# Mutating a minibinder against an LTXXQ motif family protein

A cysteine sits on one helix of this target, near small glycines and long lysines, and the last residue of our starting binder lies against it. The target is an LTXXQ motif family protein from Piscirickettsiaceae, possibly a single domain of it. The binder is a 69-residue minibinder with three helices and an acidic tail ending in phenylalanines.

Target sequence: MRKPFIHAVLGAALLSASSQVMANETGVCKAVVPTAQAIRATLHANYLPNFIPMIVNSEKELNLTAEQCRTFNKFRSEKAVKGKQLIEKINKMEQESRVMALQGESLEVIKQRHAKIAELREKLVEGKMKCHQFVKKVLSAEQYAKLVKEIYPQMRTKAMEIINVK

Starting binder: MIKVDKYTKKQIIMIYFNADPEIQRQIIRQFIKLVNDPDVSSKDKKELIKLIRRFLGLGDDDDDDFDFF

Computed backbone of the complex, before any changes:
């Protein structure tokens, strides 16, 4: 079998619990796997990086303090509802507009819906850029430089490795 | 050897999540190629299909950790 990549990937689905209790001594920034809903949301503003998930998954590389982790966790919990609601509204309006178009709805009505969707997408861009400003404020200059100059480019390198398997 | 074998399912999802749209499409294309590869086991093909579904935003999710930002 010359596809060990898949076994290594899928074998990690077995409990990655190193130890339930002892793992907590440094696990304040415990990483989370993006939901399918979060991935679907990338369709609306994907060209802007999603820093906070990348940061919390890089706690050791960035040498994050417990206070920094708590700050990012608080930001995530406070913003998650608004971000989810915004994306859900965009998705709902897009789905409704598709149905309306299939039913022969006028160009004028479809354009009005498109303009509203565009407004909501601008709010997503604003929210992401506010998140970037927040990240820059919470991280030290050295941590932020490592995020932008090393960790983010490494993610793209890893993506190209996946694309080029065989 | 390609270093992709070192990536966990979680890492692959994060790599996809942070990729731009063109790279995301290419990752899906590569995974579809693997699903059609006769050298890949049926068990592995099932797991690849689960990943492709997640990448397309399909399926039920736990909403506790919405990480768009």
């Amino acid at each position: 079998m010359r596809k060990p990549f898949i076994h290594a990937v899928l074998g990690a689905a077995l409990l990655s619990a190193s130890s339930q209790v002892m793992a907590n001594e440094t696990g304040v920034c415990k990483a989370v796997v993006p939901t399918a809903q979060a991935i679907r949301a990338t369709l609306h503003a994907n060209y802007l990086p999603n820093f906070i998930p990348m940061i919390v998954n890089s706690e050791k590389e960035l040498n994050l303090t417990a206070e920094q982790c708590r700050t990012f966790n608080k930001f995530r919990s406070e913003k998650a509802v608004k971000g989810k609601q915004l994306i859900e509204k965009i998705n709902k309006m897009e789905q409704e507009s598709r149905v309306m178009a299939l039913q022969g709805e006028s160009l004028e009505v479809i354009k009005q819906r498109h303009a509203k969707i565009a407004e909501l997408r601008e709010k997503l861009v604003e929210g992401k850029m506010k998140c970037h400003q927040f990240v820059k404020k919470v991280l030290s200059a050295e941590q932020y430089a490592k995020l932008v100059k090393e960790i983010y480019p490494q993610m793209r390198t890893k993506a190209m490795e996946i694309i080029n398997v065989k | 050897m390609i270093k992709v074998d070192k990536y966990t399912k979680k890492q692959i999802i994060m790599i996809y999540f942070n990729a731009d749209p063109e790279i995301q499409r290419q990752i899906i294309r590569q995974f579809i190629k693997l699903v059609n590869d006769p050298d890949v086991s049926s068990k592995d093909k099932k797991e690849l299909i689960k990943l492709i579904r997640r990448f397309l935003g399909l399926g039920d999710d736990d909403d506790d950790d919405f990480d768009f930002f």

Every structure and binding effect here is computed, and none has been measured. Each step mutates the template, meaning the best binder so far, and is judged against it.

## Step 1: V4N

Should we prioritize V4N when choosing which binders to make? There is no particular reason to, as predicted binding is about unchanged.

V4, in the binder's opening loop, rests against the target's F5, I162 and V165. Polar asparagine finds no lasting partner, which suggests those hydrophobic contacts contribute little. The template keeps valine.

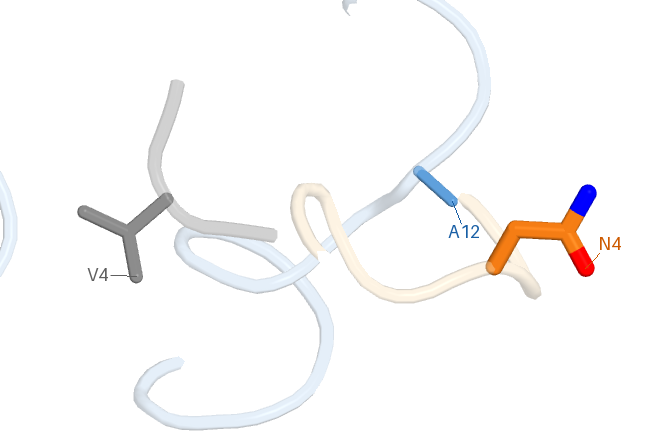
V4N near target A12, with the old binder laid onto the new pose; close-ups show the old side chain in gray, the new in orange and target residues in blue. Dashes in these pictures mark polar contacts in a single prediction; the text counts only contacts that most of the models share.

## Step 2: K3I+M14L

Does K3I+M14L push affinity up or down? Up, the prediction says, and the pair enters the template.

In the opening loop, K3 only grazes the target's E161, whereas isoleucine settles against its V165. In helix 1, leucine keeps methionine's contacts with the target's P53 and N57 and trades P34 for M155. Both new side chains bring branched hydrocarbon to nonpolar partners, and either could account for the gain.

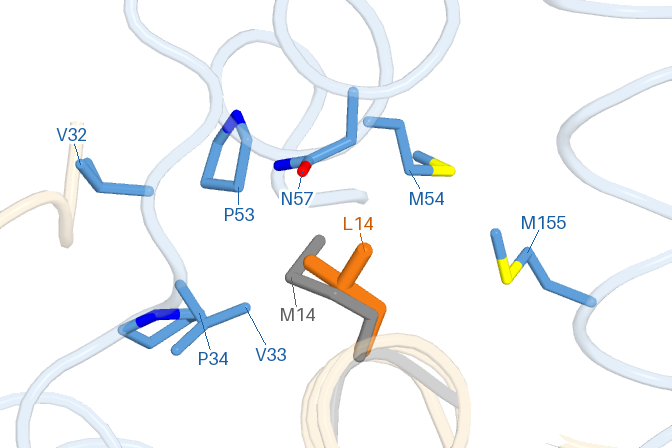
M14L with target P34, P53, N57 and M155.

## Step 3: I15H+F17E

Is binding lost with I15H+F17E? Yes, it is predicted to fall steeply, and the binder can no longer be placed reliably.

Both positions are in helix 1. I15 lies against the target's M155, K158, A159 and I162, while F17 spreads over its P34, A38, I39, T42 and N50. A polar ring and a charge probably suit these largely nonpolar surfaces poorly, though we cannot divide the blame. The template stands.

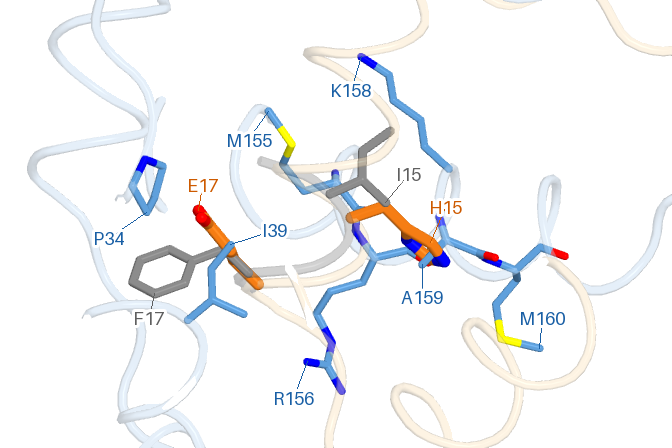
F17E and I15H laid onto the earlier design's pose, with target P34, I39, M155, K158 and A159.

## Step 4: D5L

Does D5L deserve priority? Yes, predicted binding rises, and we carry it forward.

In the current template, D5 of the opening loop has no stable partner. Leucine reaches the target's V165, plausibly covering a hydrophobic side chain that aspartate cannot use. Elsewhere, the binder's Q30 gains a hydrogen bond to the backbone of target I163, and its F55 meets target I39, so some benefit may be indirect.

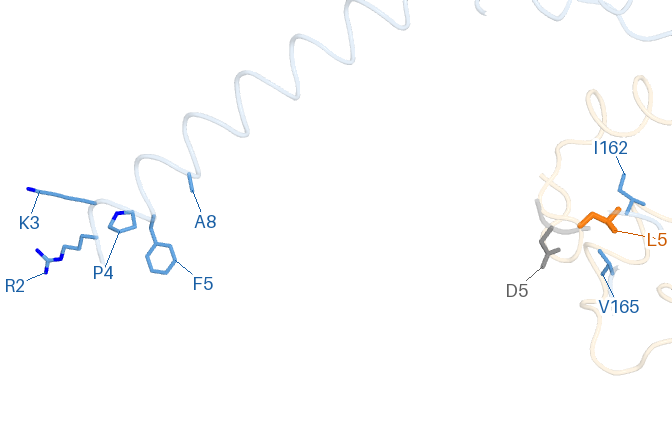
D5L with target P4, F5, I162 and V165.

## Step 5: D67G

Which way does D67G move affinity? Neither way, it seems, in the prediction.

D67, in the binder's tail, touches the target's P53 and forms a salt bridge with its R76. Glycine has no side chain and only brushes them. The bridge apparently adds little on balance, perhaps because water competes for the charges. We keep aspartate.

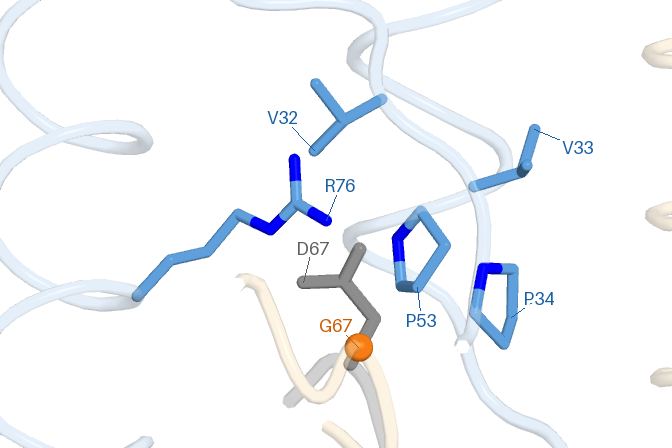
D67G with target P34, P53 and R76.

## Step 6: N18Q+Q30M

Do we lose binding with N18Q+Q30M? Yes, the predicted loss is large, and the template is unchanged.

At position 18 in helix 1, glutamine preserves asparagine's hydrogen bond to the backbone of target N50 and adds contact with target M155. In helix 2, Q30 hydrogen-bonds to the target backbone at I162, I163 and V165. Methionine lacks the amide for this and hardly reaches them. That makes Q30M the likelier culprit, though this pair cannot establish it.

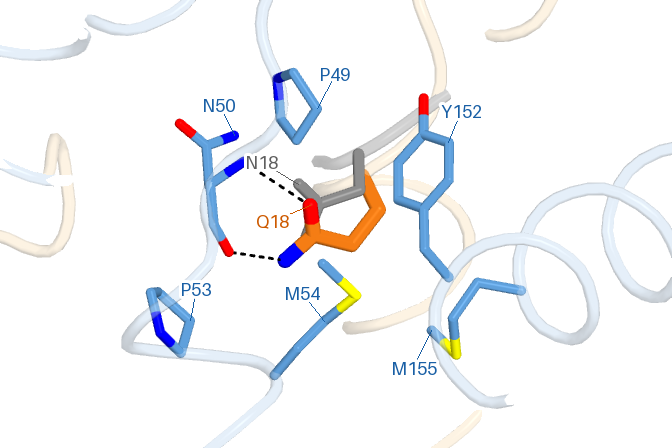
N18Q with target N50, M54, Y152 and M155.

## Step 7: L14R+F31M

Should L14R+F31M move up our list? No, predicted binding drops sharply, and no dependable complex emerges.

L14 in helix 1 sits against the target's P53 and N57, and F31 in helix 2 against its I162. Arginine brings a long, charged side chain into a close contact, while methionine replaces a rigid ring with a flexible chain. Either might disturb the fit, and we keep neither.

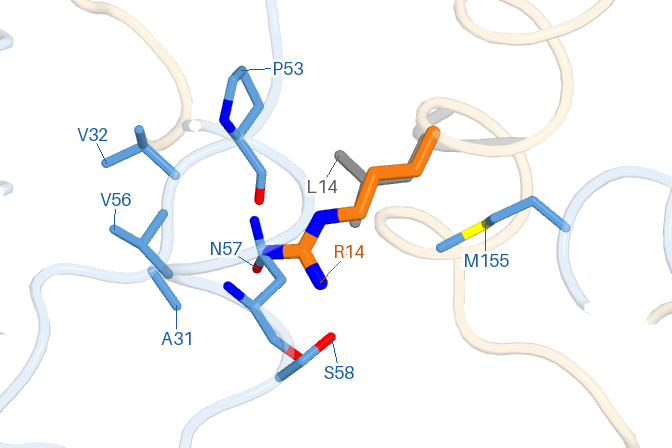
L14R laid onto the earlier design's pose, with target P53, N57 and M155.

## Step 8: Q24E+D65F

What do you expect of Q24E+D65F, higher affinity or lower? Far lower, by the computation, which leaves the binder's position uncertain.

Q24 in helix 2 only skims the target's T42 and N46. D65 in the tail forms salt bridges with its K30 and R76. The pair adds a charge at the interface's edge and puts an aromatic ring beside basic residues. Without a trustworthy structure, the cause stays open. The template holds.

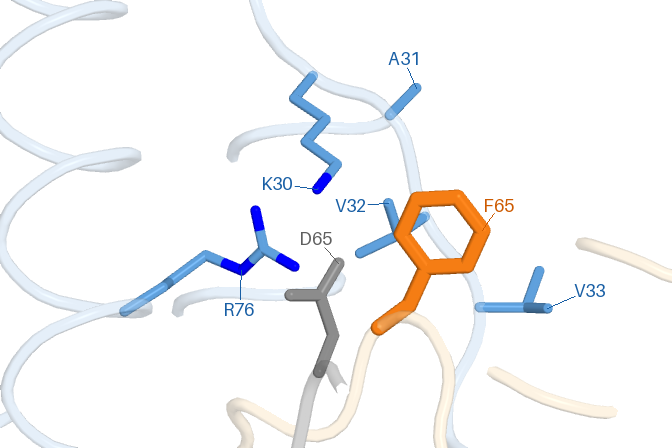
D65F laid onto the earlier design's pose, with target K30, V32 and R76.

## Step 9: F31Y+F69A

Does binding suffer with F31Y+F69A? Yes, heavily in the prediction, so both are dropped.

In helix 2, tyrosine turns F31's nonpolar contact with target I162 into a hydrogen bond to its backbone. At the tail's tip, F69 lies among the target's G83, G127, K128 and C131, where the glycines leave room for a ring. Alanine leaves that site, the binder shifts, and helix 1 loses contact with the target's V33, A38 and I39. A lost anchor is a reasonable reading, although F31Y may contribute.

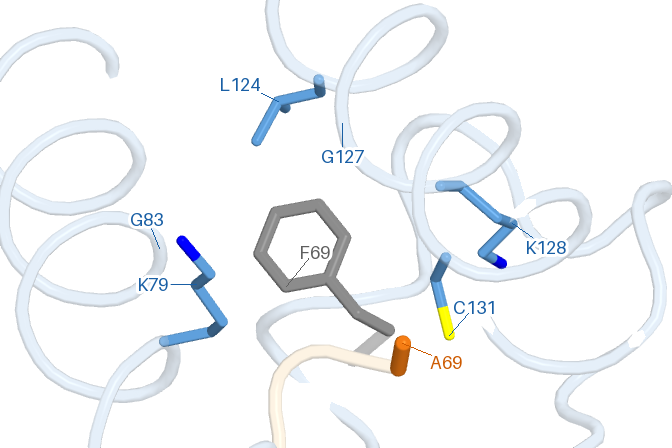
F69A with target G83, G127, K128 and C131.

## Step 10: L14F

Is L14F worth prioritizing? No, predicted binding falls, and leucine stays.

The larger ring in helix 1 keeps the target's P53 and N57 and adds its V32, V33 and P34. However, the binder's F17 and N18 both lose hydrogen bonds with target N50. The extra bulk may nudge the helix out of place, so touching more of the target need not mean fitting it better.

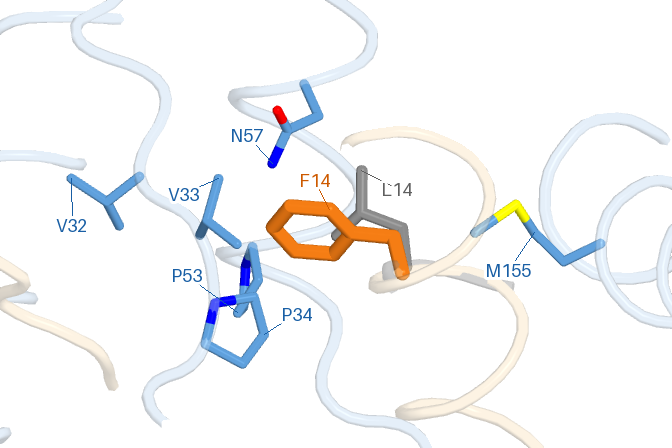
L14F with target V32, V33, P34, P53 and N57.

## Step 11: Q30N

Does Q30N send affinity up or down? Well down, according to the model, so we retain glutamine.

Asparagine offers the same amide from helix 2 on a chain one carbon shorter. It still bonds to the target backbone at I162 and I163, but misses V165, and the binder's I27 loses target I163. New contacts from the binder's K6 and K10 do not compensate. Reach appears to matter here.

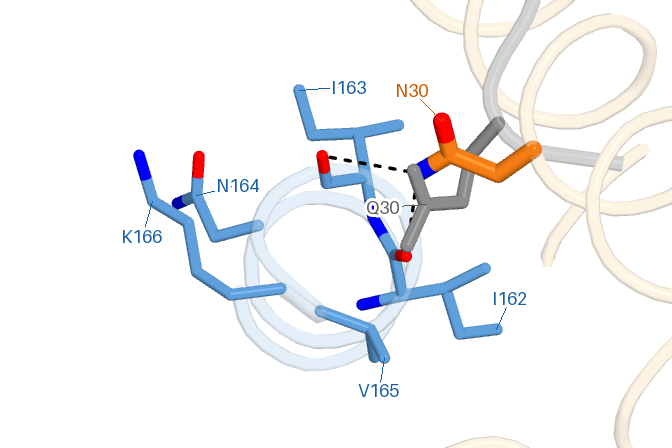
Q30N with target I162, I163 and V165.

## Step 12: I15E+G57V

Is binding lost with I15E+G57V? Yes, the computed decline is severe, with no convincing arrangement of the two proteins.

Glutamate puts a charge where I15 of helix 1 meets the target's K158, A159 and I162. G57, in the loop after helix 3, lightly touches the target's A36 and R40, and valine would restrict its backbone. This echoes the earlier polar substitution at position 15, but neither is tested alone. Both mutations are discarded.

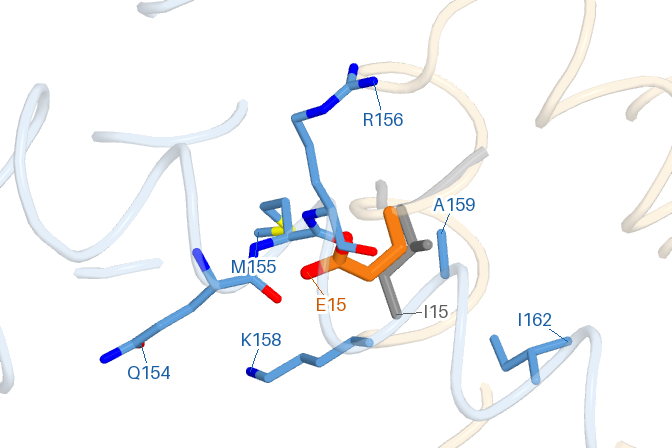
I15E laid onto the earlier design's pose, with target K158, A159 and I162.

## Step 13: D20A

Would you put D20A among the first binders to make? Better not, since predicted binding falls greatly and the binding mode becomes uncertain.

D20, in the loop between helices 1 and 2, forms a salt bridge with the target's R156, which alanine cannot do. This bridge may matter far more than the one at binder position 67, or aspartate may also stabilize the start of helix 2. It remains in the template.

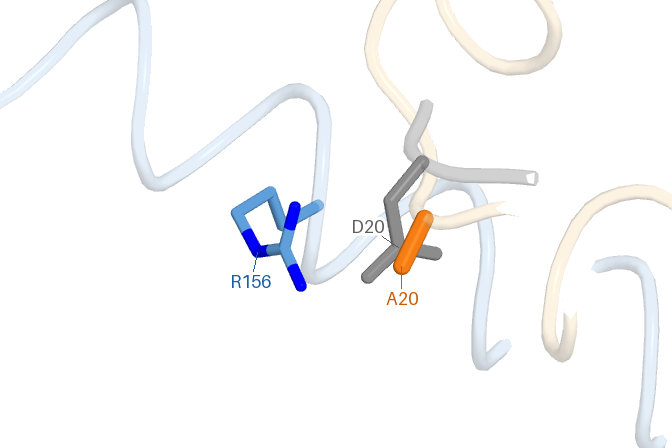
D20A laid onto the earlier design's pose, with target R156.

## Step 14: Q30D

In which direction does Q30D take affinity? Steeply down, in the prediction, and the template stays.

Aspartate is shorter than glutamine and, when charged, cannot donate hydrogen bonds to backbone carbonyls. From helix 2 it makes only glancing contact with the target's I162 and I163, and Q30's bonds vanish. The position seems to need a donor of sufficient length.

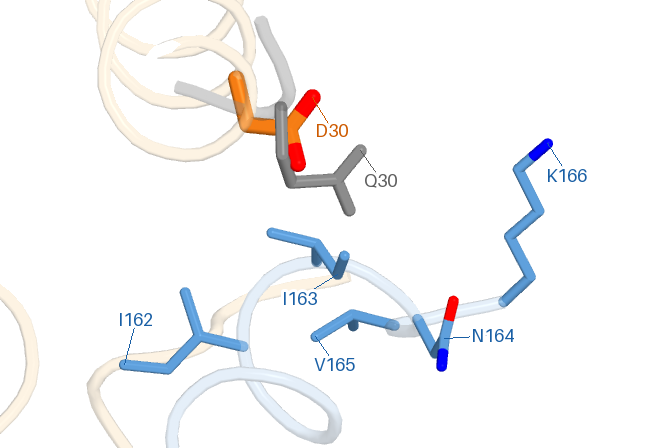
Q30D with target I162, I163 and V165.

## Step 15: Q30L+F55W

Does Q30L+F55W cost us binding? Yes, predicted binding declines, and neither is kept.

Leucine in helix 2 nestles against the target's I162 and V165 but cannot bond to their backbone. In helix 3, F55 rests on target I39, which the bulkier tryptophan scarcely touches. Nonpolar contact may partly replace Q30's hydrogen bonds, though the two effects cannot be separated.

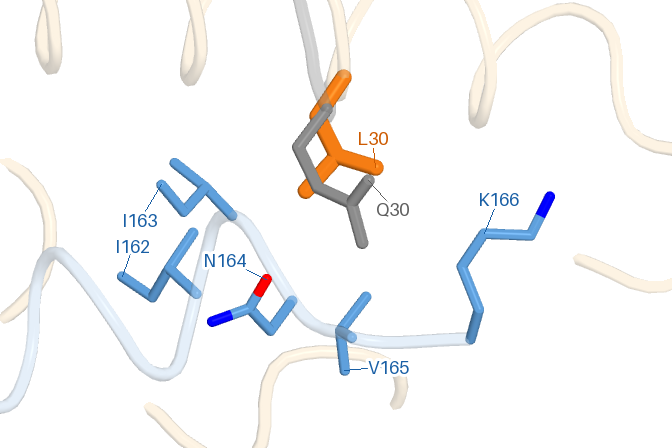
Q30L with target I162, I163 and V165.

## Step 16: Q24R+F68T

Should we favor Q24R+F68T? No, the predicted drop is large, and we leave the template alone.

Arginine in helix 2 loses even Q24's faint contact with the target's T42 and N46. In the tail, F68 fits against the target's A41, L124 and K128, whereas small, polar threonine merely grazes its K79. The binder shifts as well. Losing the ring is the more likely cause, but Q24R is not cleared.

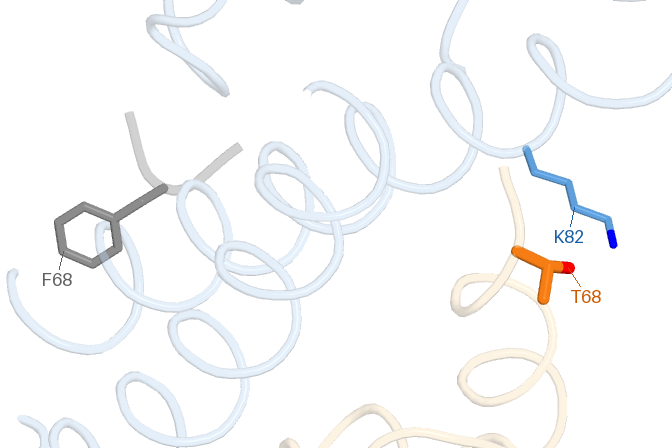
F68T near target K82, with the old binder laid onto the new pose.

## Step 17: K10R+D65E

Does K10R+D65E raise affinity or lower it? It raises predicted affinity, and both join the template.

K10 in helix 1 touches the target's V33. Arginine keeps that contact, and its guanidinium group allows hydrogen bonds to the target's N57 and A31 backbone. In the tail, glutamate gives up D65's salt bridges with the target's K30 and R76 and lies against its S77. Those bridges therefore look dispensable. Arginine's new bonds could explain the gain, but neither mutation is tested alone.

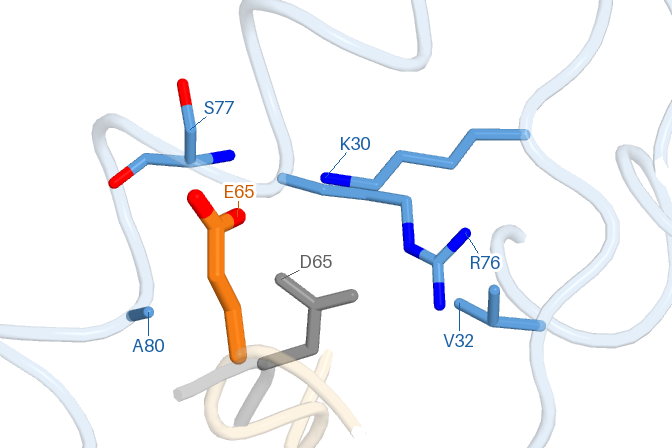
D65E with target K30, R76 and S77.

## Step 18: L5S+D67E

Is any binding lost with L5S+D67E? Yes, a great deal in the prediction, so the template is retained.

Serine in the opening loop loses L5's hold on target V165. In the tail, glutamate preserves the salt bridge with target R76 but trades P53 for V32, and the binder's F66 loses target A80. Given leucine's earlier benefit, L5S is a natural suspect, though the longer acid may also unsettle the tail.

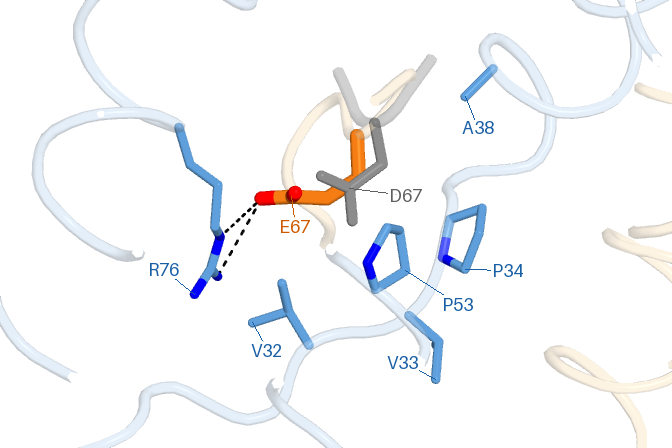
D67E with target V32, P53 and R76.

## Step 19: I2T+N18Q

Does I2T+N18Q merit priority? No, predicted binding falls, and we keep neither.

Position 2, in the opening loop, has no persistent partner as isoleucine or threonine. In helix 1, glutamine retains N18's backbone-mediated hydrogen bonds with the target's N50 and R156 and its contacts with M54 and Y152. The binder's F66 again loses target A80, but the contacts offer no clear explanation.

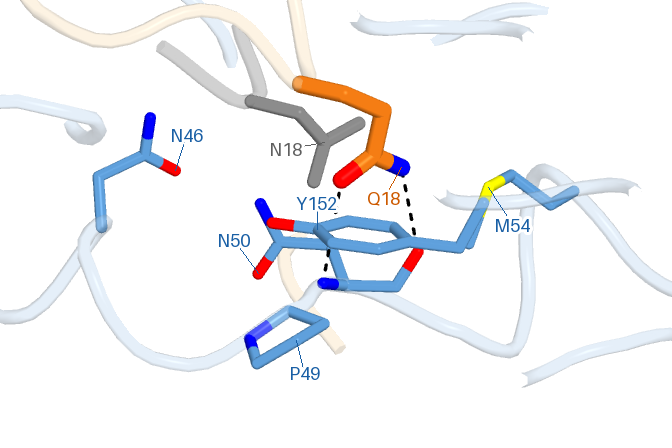
N18Q with target N50, M54 and Y152.

## The resulting binder

The best design carries K3I+D5L+K10R+M14L+D65E. Its predicted binding is far better than the starting binder's, and its interface is modelled with confidence.

Final binder: MIIVLKYTKRQIILIYFNADPEIQRQIIRQFIKLVNDPDVSSKDKKELIKLIRRFLGLGDDDDDEFDFF

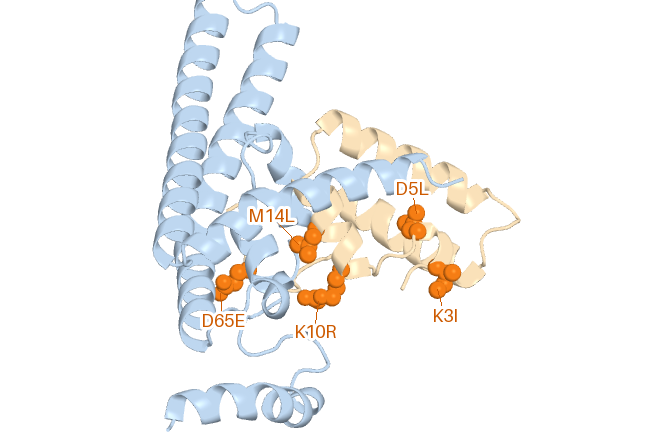
The whole final complex, with the target in pale blue, the binder in pale orange and side chains that differ from the start as orange spheres.

## What does this target want from a binder?

The predictions favor nonpolar side chains placed between well-aimed polar ones. Single mutations give the clearest guidance: leucine at binder position 5 against target V165, aspartate at 20 facing target R156, and glutamine at 30, long enough to bond to the backbone of target V165. At 14, leucine suits the target's P53 and N57 better than phenylalanine does.

Paired mutations give more tentative support to the binder's I15 against the target's A159 and I162, F17 over its P34 and I39, and R10 bonding to its A31 and N57. The binder's F66, F68 and F69 fill the surface around the target's I87, L124 and C131, although F66 is never varied. Positions 4 and 67 tolerate asparagine and glycine, respectively.

The predictions argue against shortening Q30 or removing its amide and against stripping D20 of its acid. They also discourage extra bulk at 14 and, less directly, charges on the nonpolar face of helix 1 or small residues in place of the last two phenylalanines.